Engineer: The target is a nuclear transport factor 2 family protein from Gammaproteobacteria: MSLEQRIARLEALEAIRQLKHRYLNACDLKQTEDIADCFAEGEVLIDYGPLGVFRERDSFVALYRELACHARVIDLHHGANPEIELLSEDEAQGRWALWYFNLDGETGATRQLGGFYQDRYRRVGGQWKIVATCFAAHSEVTRS

The starting nanobody, numbered sequentially along its chain, is: EVQLVESGGGLVQAGGSLRLSCVASGITFNDNAMAWYRQPPGNERDWVATIAGKLKLYADSVKGRFTVSRDNAKNTLYLQMNSLEPEDTATYYCWDYRDRIWGQGTLVTVSS

Modelled complex:
């Protein structure tokens, strides 16, 4: 593997980390256009269990807007411990731990969720995009 | 405490229609996102439809045949199922996204 190839692989890994961080931050900050931009256009898979299964980004973003884009919904998603595998120059997969905190701004109730994302990524037009993301919850605590 | 009770299931011939109801108690119903899921015999639970505010979303397998709606005055979620097929046979459940609870289920059997 040439030095140029080794640098390109490191740059891809970092770009994918930034992509996932940008997605989680956009969710927390309710920046729905930025959420959409993290996903590829056309067919994707978004499988969030009881939240639903979505086959394209705009349906997911529309639901996200209805569920989360209210002042009472105060979210923080901490994605951590990424294990990212480059499958080719333009394809990758990753696993991320999630710690999620929610505060209901009207009642003061809190919810914490722990689990894992299983993601796939594709480089499209020089930019990495999410083409599949599946979340599995491992734990949940709610306090009123 | 939030509770969800589904009803309206039964036996119907292919091509027929049914309307399922899910009555909710212990919640302010009008803004909650809610969904219908179904579990075919011997299979995993599959998403069918979601309603959130004015947004209505459907699984590809039911698009154009099923309609989700709700009546906030009655705290009731509905699923109108038209042009039923034997593959629609399942126990149907409602789901509340906010409180993350399931109803008890109502069985729909579609005969050929």
């Amino acid at each position: 593997m040439s030095l140029e190839q080794r640098i390109a692989r490191l740059e891809a890994l970092e770009a994918i980390r930034q992509l996932k961080h940008r997605y989680l931050n956009a969710c927390d900050l309710k920046q729905t256009e930025d959420i959409a931009d993290c996903f590829a256009e056309g067919e994707v898979l978004i499988d969030y269990g009881p939240l639903g299964v979505f086959r394209e980004r705009d349906s997911f973003v529309a639901l996200y807007r209805e569920l989360a884009c209210h002042a009472r919904v105060i979210d923080l998603h901490h994605g951590a411990n990424p294990e990212i595998e480059l499958l080719s120059e333009d394809e990758a997969q990753g696993r991320w731990a999630l710690w999620y905190f929610n505060l209901d701004g009207e009642t003061g109730a809190t919810r914490q969720l722990g689990g894992f994302y299983q993601d796939r990524y594709r480089r499209v037009g020089g930019q990495w995009k999410i083409v599949a993301t599946c979340f599995a919850a491992h734990s949940e605590v709610t306090r009123s | 405490e939030v509770q969800l009770v589904e009803s309206g299931g039964g036996l119907v011939q292919a091509g027929g229609s049914l309307r399922l109801s899910c009555v909710a108690s212990g919640i302010t119903f009008n803004d909650n996102a809610m969904a219908w899921y179904r579990q075919p015999p011997g299979n995993e639970r599959d998403w069918v439809a979601t309603i959130a505010g004015k947004l209505k979303l459907y699984a590809d397998s039911v698009k154009g045949r099923f309609t989700v709606s709700r009546d906030n005055a009655k705290n009731t979620l509905y699923l109108q199922m038209n042009s039923l097929e034997p593959e629609d046979t399942a126990t149907y459940y409602c789901w509340d996204y906010r409180d993350r609870i399931w109803g008890q289920g109502t069985l729909v059997t579609v005969s050929s």

Analyst: Every structure and outcome here is computed, by comparing modelled interfaces, rather than measured.

Engineer: Suppose the nanobody carries Ala33→Gly in CDR1 and Arg98→Met in CDR3. Does it become a poorer binder?

Analyst: No, it is predicted to be a better one. Arg98 sits near the target's Arg72, another positive charge, whereas neutral Met98 nestles against the target's His70, Arg72 and Val73. The binder's Asp99 also gains a salt bridge to Arg72, while Gly33 mostly gives up alanine's contact with target Leu67. Relieved repulsion is plausible, though neither mutation is isolated. Both enter the working design.

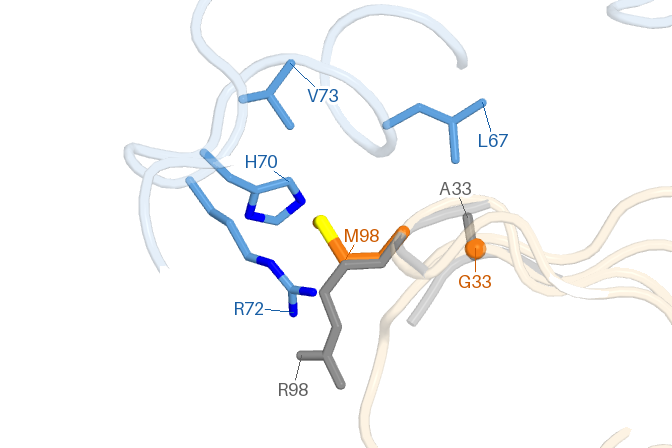
Ala33→Gly and Arg98→Met by target Leu67, His70, Arg72 and Val73, with old side chains gray, new ones orange and target residues blue. Only one of the repeated predictions is pictured each time, with dashes for its possible hydrogen bonds; the description keeps to bonds found in a majority of the models.

Engineer: Can you tell me whether Tyr97→Met, in CDR3, damages the interface?

Analyst: Yes, predicted binding suffers badly, and no reliable pose emerges. Tyr97 lies against the target's Leu51 and Leu67, and a flexible chain probably cannot replace its broad ring.

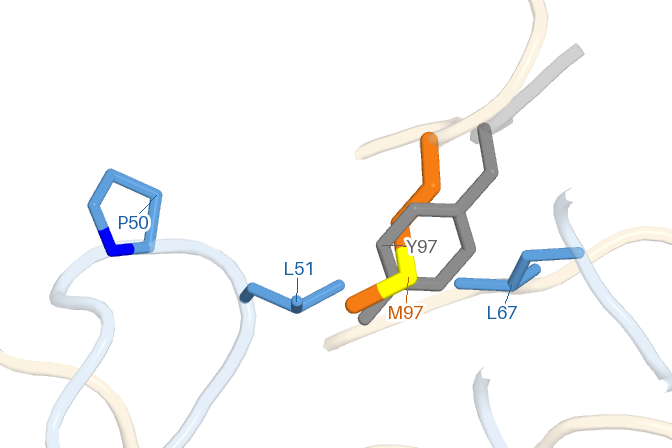
Tyr97→Met with target Pro50, Leu51 and Leu67.

Engineer: Is a CDR2 variant with Ala52→Tyr and Leu57→Tyr worth synthesizing for tighter binding?

Analyst: No, it is expected to bind far worse. Ala52 rests on the target's helical Glu66, and Leu57 on its Phe54 and Leu63. The variant has no dependable placement; two bulky rings may crowd this surface, but either could be responsible.

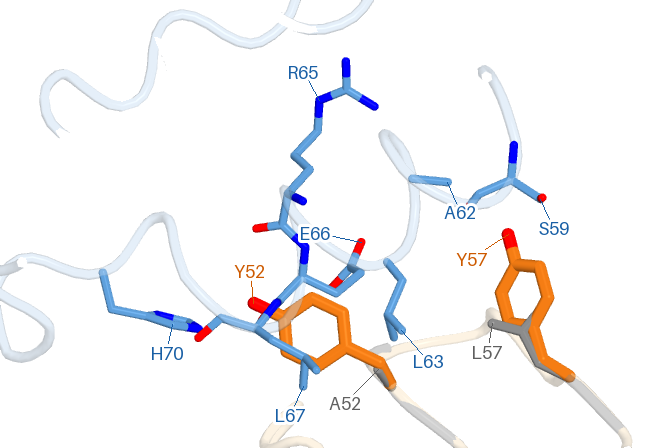
Ala52→Tyr and Leu57→Tyr near target Leu63, Glu66 and Leu67.

Engineer: Would Leu57→Asp with Tyr97→Ser make a poorer binder?

Analyst: Yes, a much poorer one in the model, with no settled pose. Small polar groups replace the side chains covering the target's Phe54, Leu63, Leu51 and Leu67, presumably sacrificing two hydrophobic contact patches at once.

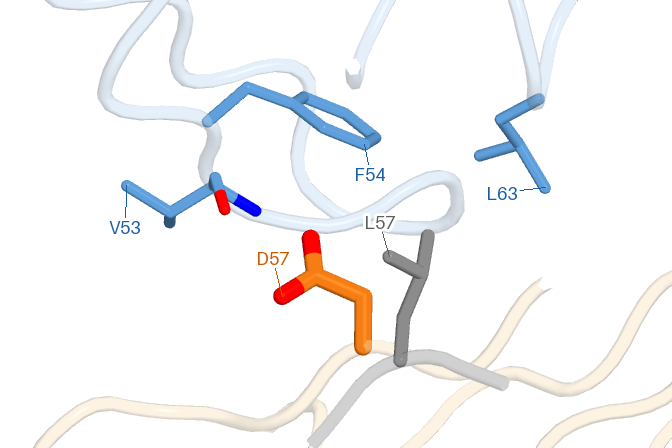
Leu57→Asp with target Val53, Phe54 and Leu63.

Engineer: Does Leu57→Phe together with Met98→Ala harm the interface?

Analyst: Yes, predicted binding falls sharply. Phe57 keeps leucine's target contacts and adds Ser59, but Ala98 only grazes the target's Arg72, losing His70 and Val73. That loss looks the likelier cause, though this pair alone cannot establish it.

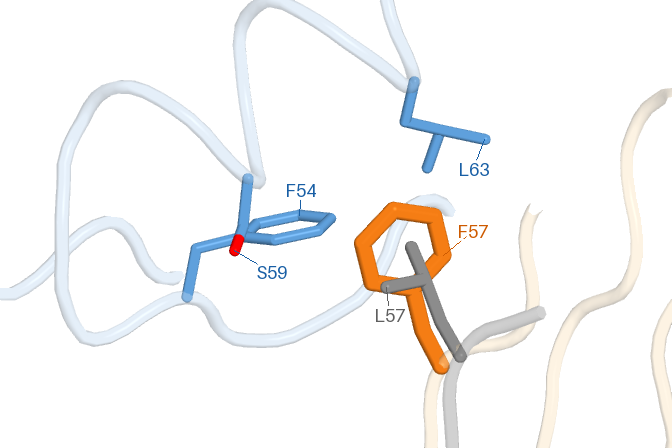
Leu57→Phe with target Phe54, Ser59 and Leu63.

Engineer: Is Leu57→Phe alone worth making?

Analyst: Yes, it is predicted to bind better. The larger ring spans the target's Phe54, Ser59 and Leu63, apparently filling that patch more fully. The binder's Tyr37 gains a hydrogen bond to the target's Gly49 backbone, and its Trp47 and Thr50 reach target Val53 and Leu63, respectively. This also implicates Met98→Ala in the previous trial. Phe57 joins the working design.

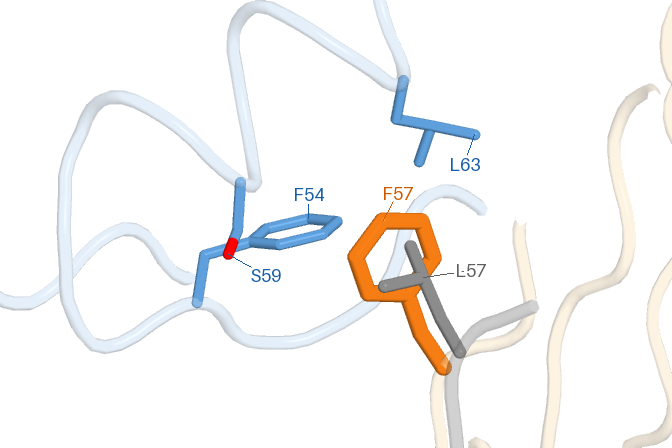
Leu57→Phe beside target Phe54, Ser59 and Leu63.

Engineer: Suppose Gly33→Val and Asp99→Asn are present. Is binding weaker?

Analyst: Yes, far weaker by prediction. Val33 reaches the target's Glu66 and Leu67, but Asn99 loses aspartate's salt bridge to target Arg72 and its backbone hydrogen bond to Arg111. The binder's Thr50, Ala52 and Met98 also shed contacts. Lost charge pairing or displacement by valine could explain it.

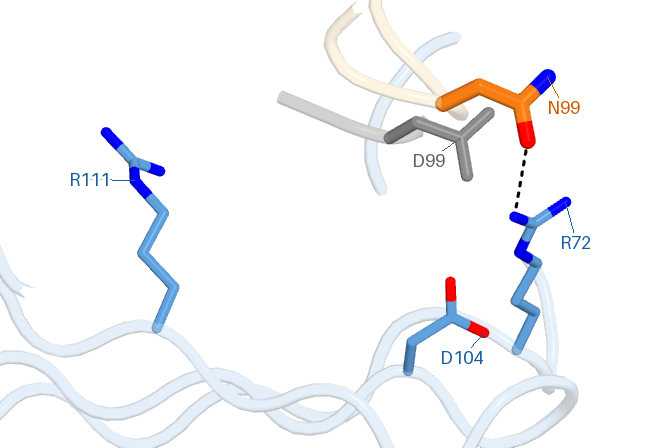
Asp99→Asn with target Arg72, Asp104 and Arg111.

Engineer: Do Leu55→Ile and Phe57→Ser, both in CDR2, damage the interface?

Analyst: Yes, binding likely suffers in the model. Ile55 stays on the target's Ala62 and trades Glu66 for Leu63, while Ser57 scarcely reaches target Phe54. Losing the ring's coverage probably matters, though the mutations are not separated.

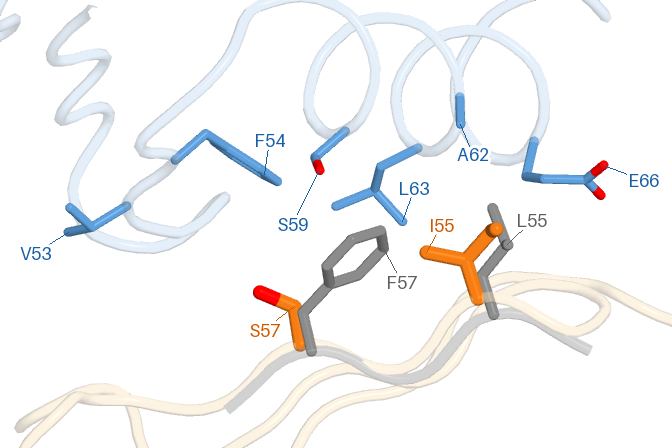
Leu55→Ile and Phe57→Ser with target Phe54, Ser59, Ala62, Leu63 and Glu66.

Engineer: Should I synthesize Asp99→Ser with Arg100→Asp for tighter binding?

Analyst: No, predicted binding is far worse, without a trustworthy pose. The pair removes Asp99's salt bridge to target Arg72, along with the Arg100 side chain, which hydrogen-bonds to the target's Tyr100 and lies along its Arg111. Moving the negative charge one position evidently does not compensate.

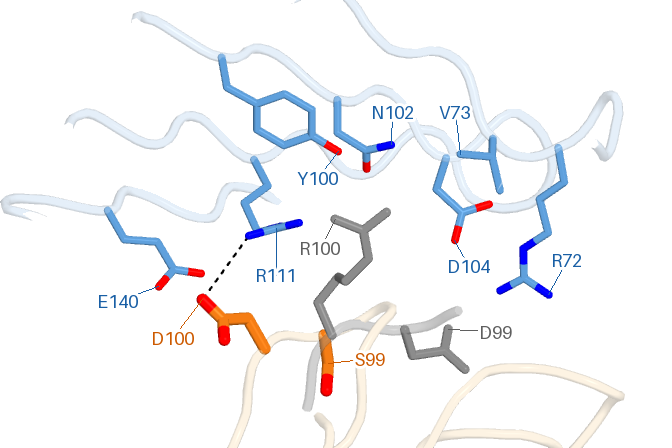
Asp99→Ser and Arg100→Asp with target Arg72, Tyr100, Asp104 and Arg111.

Engineer: With Gly33→Ser and Leu55→Val, would the nanobody bind more poorly?

Analyst: Yes, much more poorly in the prediction, which finds no convincing placement. Gly33 hardly meets the target's Leu67, and Leu55 rests on its Ala62 and Glu66. Valine may be too short, or serine unwelcome beside leucine; the contacts cannot decide.

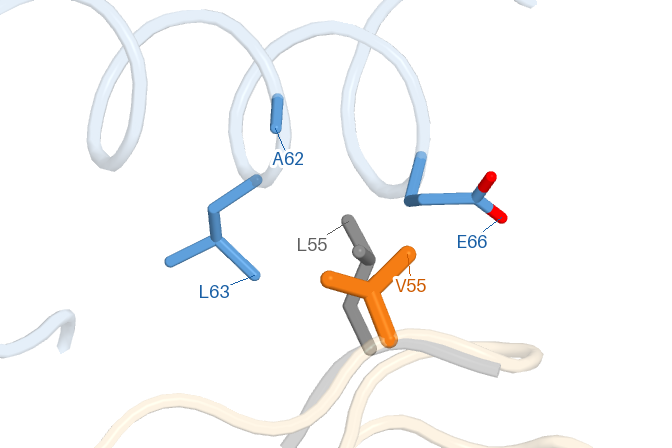
Leu55→Val with target Ala62, Leu63 and Glu66.

Engineer: Can you say whether Leu55→Phe plus Phe57→Tyr hurts the interface?

Analyst: Yes, modelled binding suffers severely and the pose becomes uncertain. Both mutations add bulk against the target's helix, and tyrosine brings a hydroxyl toward its hydrophobic Phe54 and Leu63. Both Tyr57 variants fare badly, but each carries a second mutation.

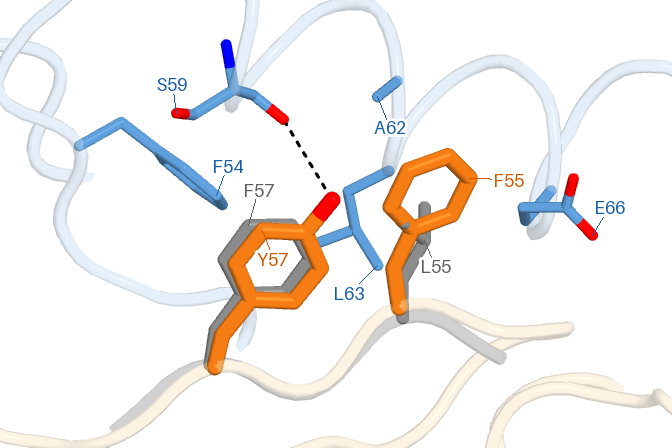
Leu55→Phe and Phe57→Tyr with target Phe54, Ser59, Ala62, Leu63 and Glu66.

Engineer: Is Gly33→Asp with Tyr97→Asn worth synthesizing?

Analyst: No, it is expected to bind far worse, and has no credible pose. Asparagine removes the ring covering the target's Leu51, Leu67 and Ala68, while aspartate puts a charge near Leu67. This fits the other Tyr97 replacements, although Asp33 may contribute.

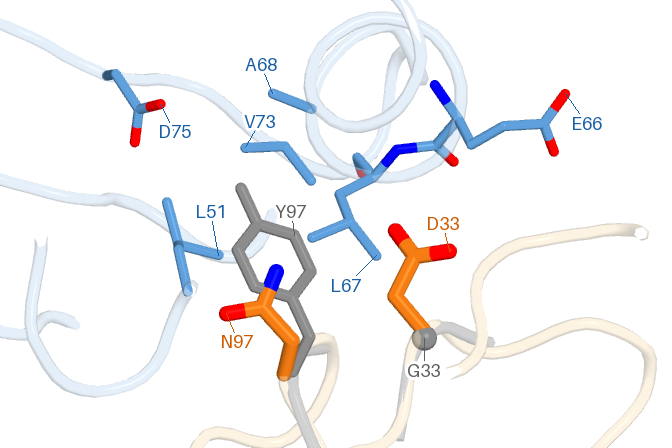
Gly33→Asp and Tyr97→Asn near target Leu51, Glu66, Leu67 and Ala68.

Engineer: Suppose Leu55→Glu is the only mutation. Is this a poorer binder?

Analyst: Yes, a far poorer one by prediction. Glu55 keeps the target's Ala62 but loses Glu66, plausibly through repulsion between the acids. The binder's Tyr37, Trp47 and Thr50 lose contacts too, and a new salt bridge from its Arg100 to target Glu140 does not make up for them.

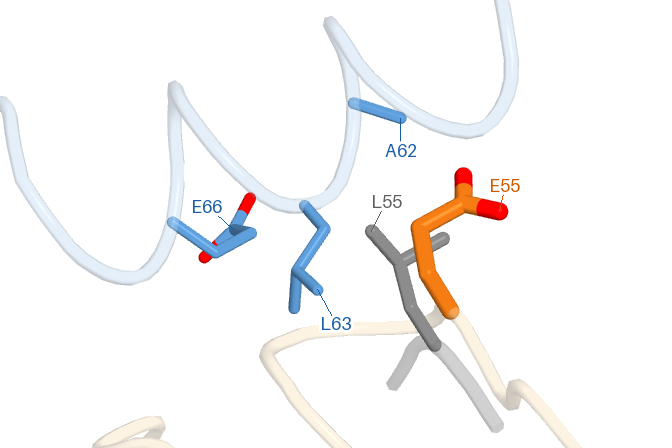
Leu55→Glu with target Ala62, Leu63 and Glu66.

Engineer: Do Thr28→His and Asp31→Gly, in CDR1, damage the interface?

Analyst: No, they are predicted to benefit binding. Neither original residue holds a steady target contact. His28 hydrogen-bonds to the target's Glu106, lies against Glu106 and Thr107, and uses its backbone to bond with Arg72. The binder's Asn32 gains a hydrogen bond to the target's Glu66 backbone. Gly31 makes no lasting contact but may help the loop settle, so credit stays shared. The working design takes both.

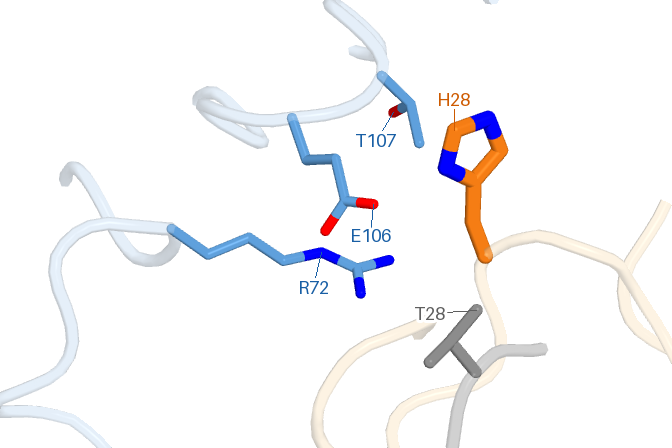
Thr28→His with target Arg72, Glu106 and Thr107.

Engineer: Is Ala35→Asp, at the end of CDR1, worth making for tighter binding?

Analyst: No, it is expected to bind far worse, with no reliable placement. Ala35 just brushes the target's Pro50, and a carboxylate beside that nonpolar ring would probably be buried without a partner.

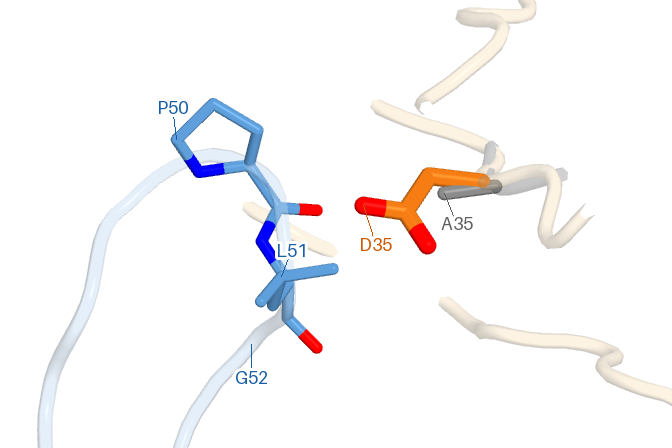
Ala35→Asp near target Pro50, Leu51 and Gly52.

Engineer: Would Thr50→Leu in CDR2 and Arg100→Trp in CDR3 weaken binding?

Analyst: Yes, the variant is predicted to be poorer. Leu50 reaches the target's Leu63 but lacks threonine's hydrogen bond to the target's Leu51 backbone. Trp100 lies against the target's Tyr100 and Arg111 but loses arginine's bond to that tyrosine. The binder's Met98 gains a backbone bond to Arg111, yet its Tyr37, Trp95 and Tyr97 lose contacts along target Gly49 to Leu51. Extra hydrophobic surface seemingly fails to repay those losses.

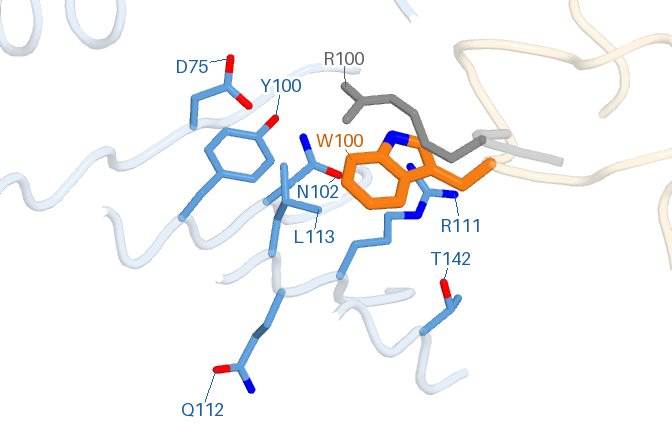
Arg100→Trp with target Asp75, Tyr100, Asn102 and Arg111.

Engineer: Can you tell whether Asn32→Arg with Met98→Gln harms the interface?

Analyst: Yes, predicted binding drops steeply. Arg32 loses asparagine's bond to the target's Glu66 backbone, and Gln98 keeps only Arg72 of methionine's three target partners. The binder's His28 also loses its bonds to Arg72 and Glu106, suggesting that CDR1 shifts. Either mutation could be responsible.

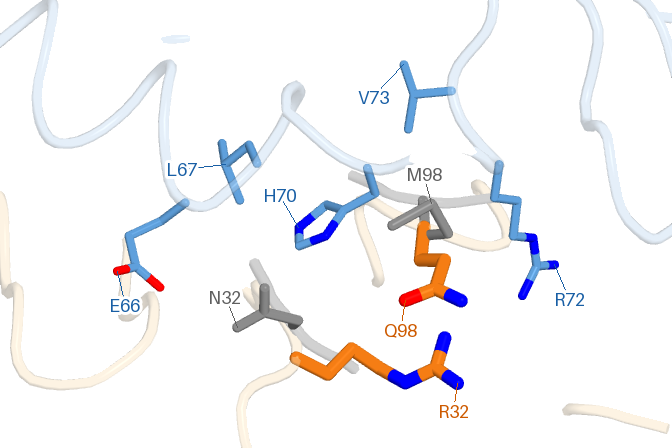
Asn32→Arg and Met98→Gln with target Glu66, His70, Arg72 and Val73.

Engineer: Is Phe57→Leu worth synthesizing in the present working design?

Analyst: No, it is predicted to bind far worse. Leu57 keeps the target's Phe54 and Leu63 but misses Ser59. The binder's Leu55 picks up Leu63, while its His28 loses the bonds to target Arg72 and Glu106. The ring may help orient the whole nanobody, though the local contacts do not explain that distant loss.

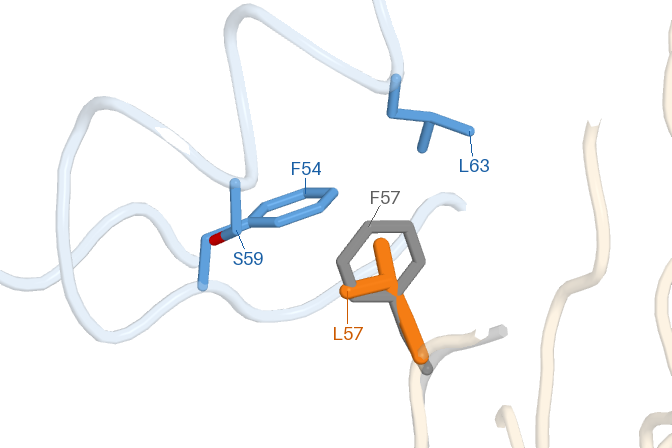
Phe57→Leu with target Phe54, Ser59 and Leu63.

Engineer: Which design comes out best overall?

Analyst: The one carrying Thr28→His, Asp31→Gly, Ala33→Gly, Leu57→Phe and Arg98→Met. It has a confidently modelled interface and is predicted to bind far better than the start: EVQLVESGGGLVQAGGSLRLSCVASGIHFNGNGMAWYRQPPGNERDWVATIAGKLKFYADSVKGRFTVSRDNAKNTLYLQMNSLEPEDTATYYCWDYMDRIWGQGTLVTVSS

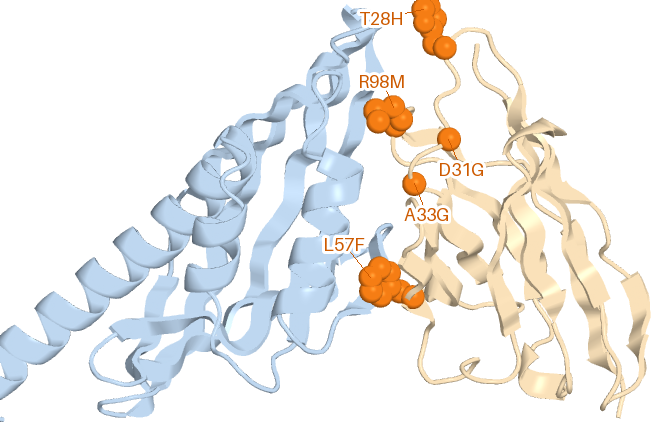
The final complex, with the target pale blue, the binder pale orange and side chains that differ from the start as orange spheres.

Engineer: What does this target want from a binder?

Analyst: The predictions favor a hydrophobic core: the binder's Tyr97 over target Leu51, Leu67 and Ala68, Phe57 over Phe54, Ser59 and Leu63, and Leu55 against Ala62. Beside the target's Arg72, they favor long, nonpolar Met98 and acidic Asp99.

Hydrogen bonds appear to secure that core. The binder's Tyr37 and Thr50 hold the target backbone from Gly49 to Leu51, Asn32 holds the Glu66 backbone, His28 reaches Glu106, and Arg100 meets the target's Tyr100.

The predictions argue against acids at binder positions 35 and 55, replacing the rings at 57 and 97, and shortening Met98. More tentatively, since the evidence comes from paired mutations, they favor keeping positions 33 and 52 small and avoiding a positive charge at 98.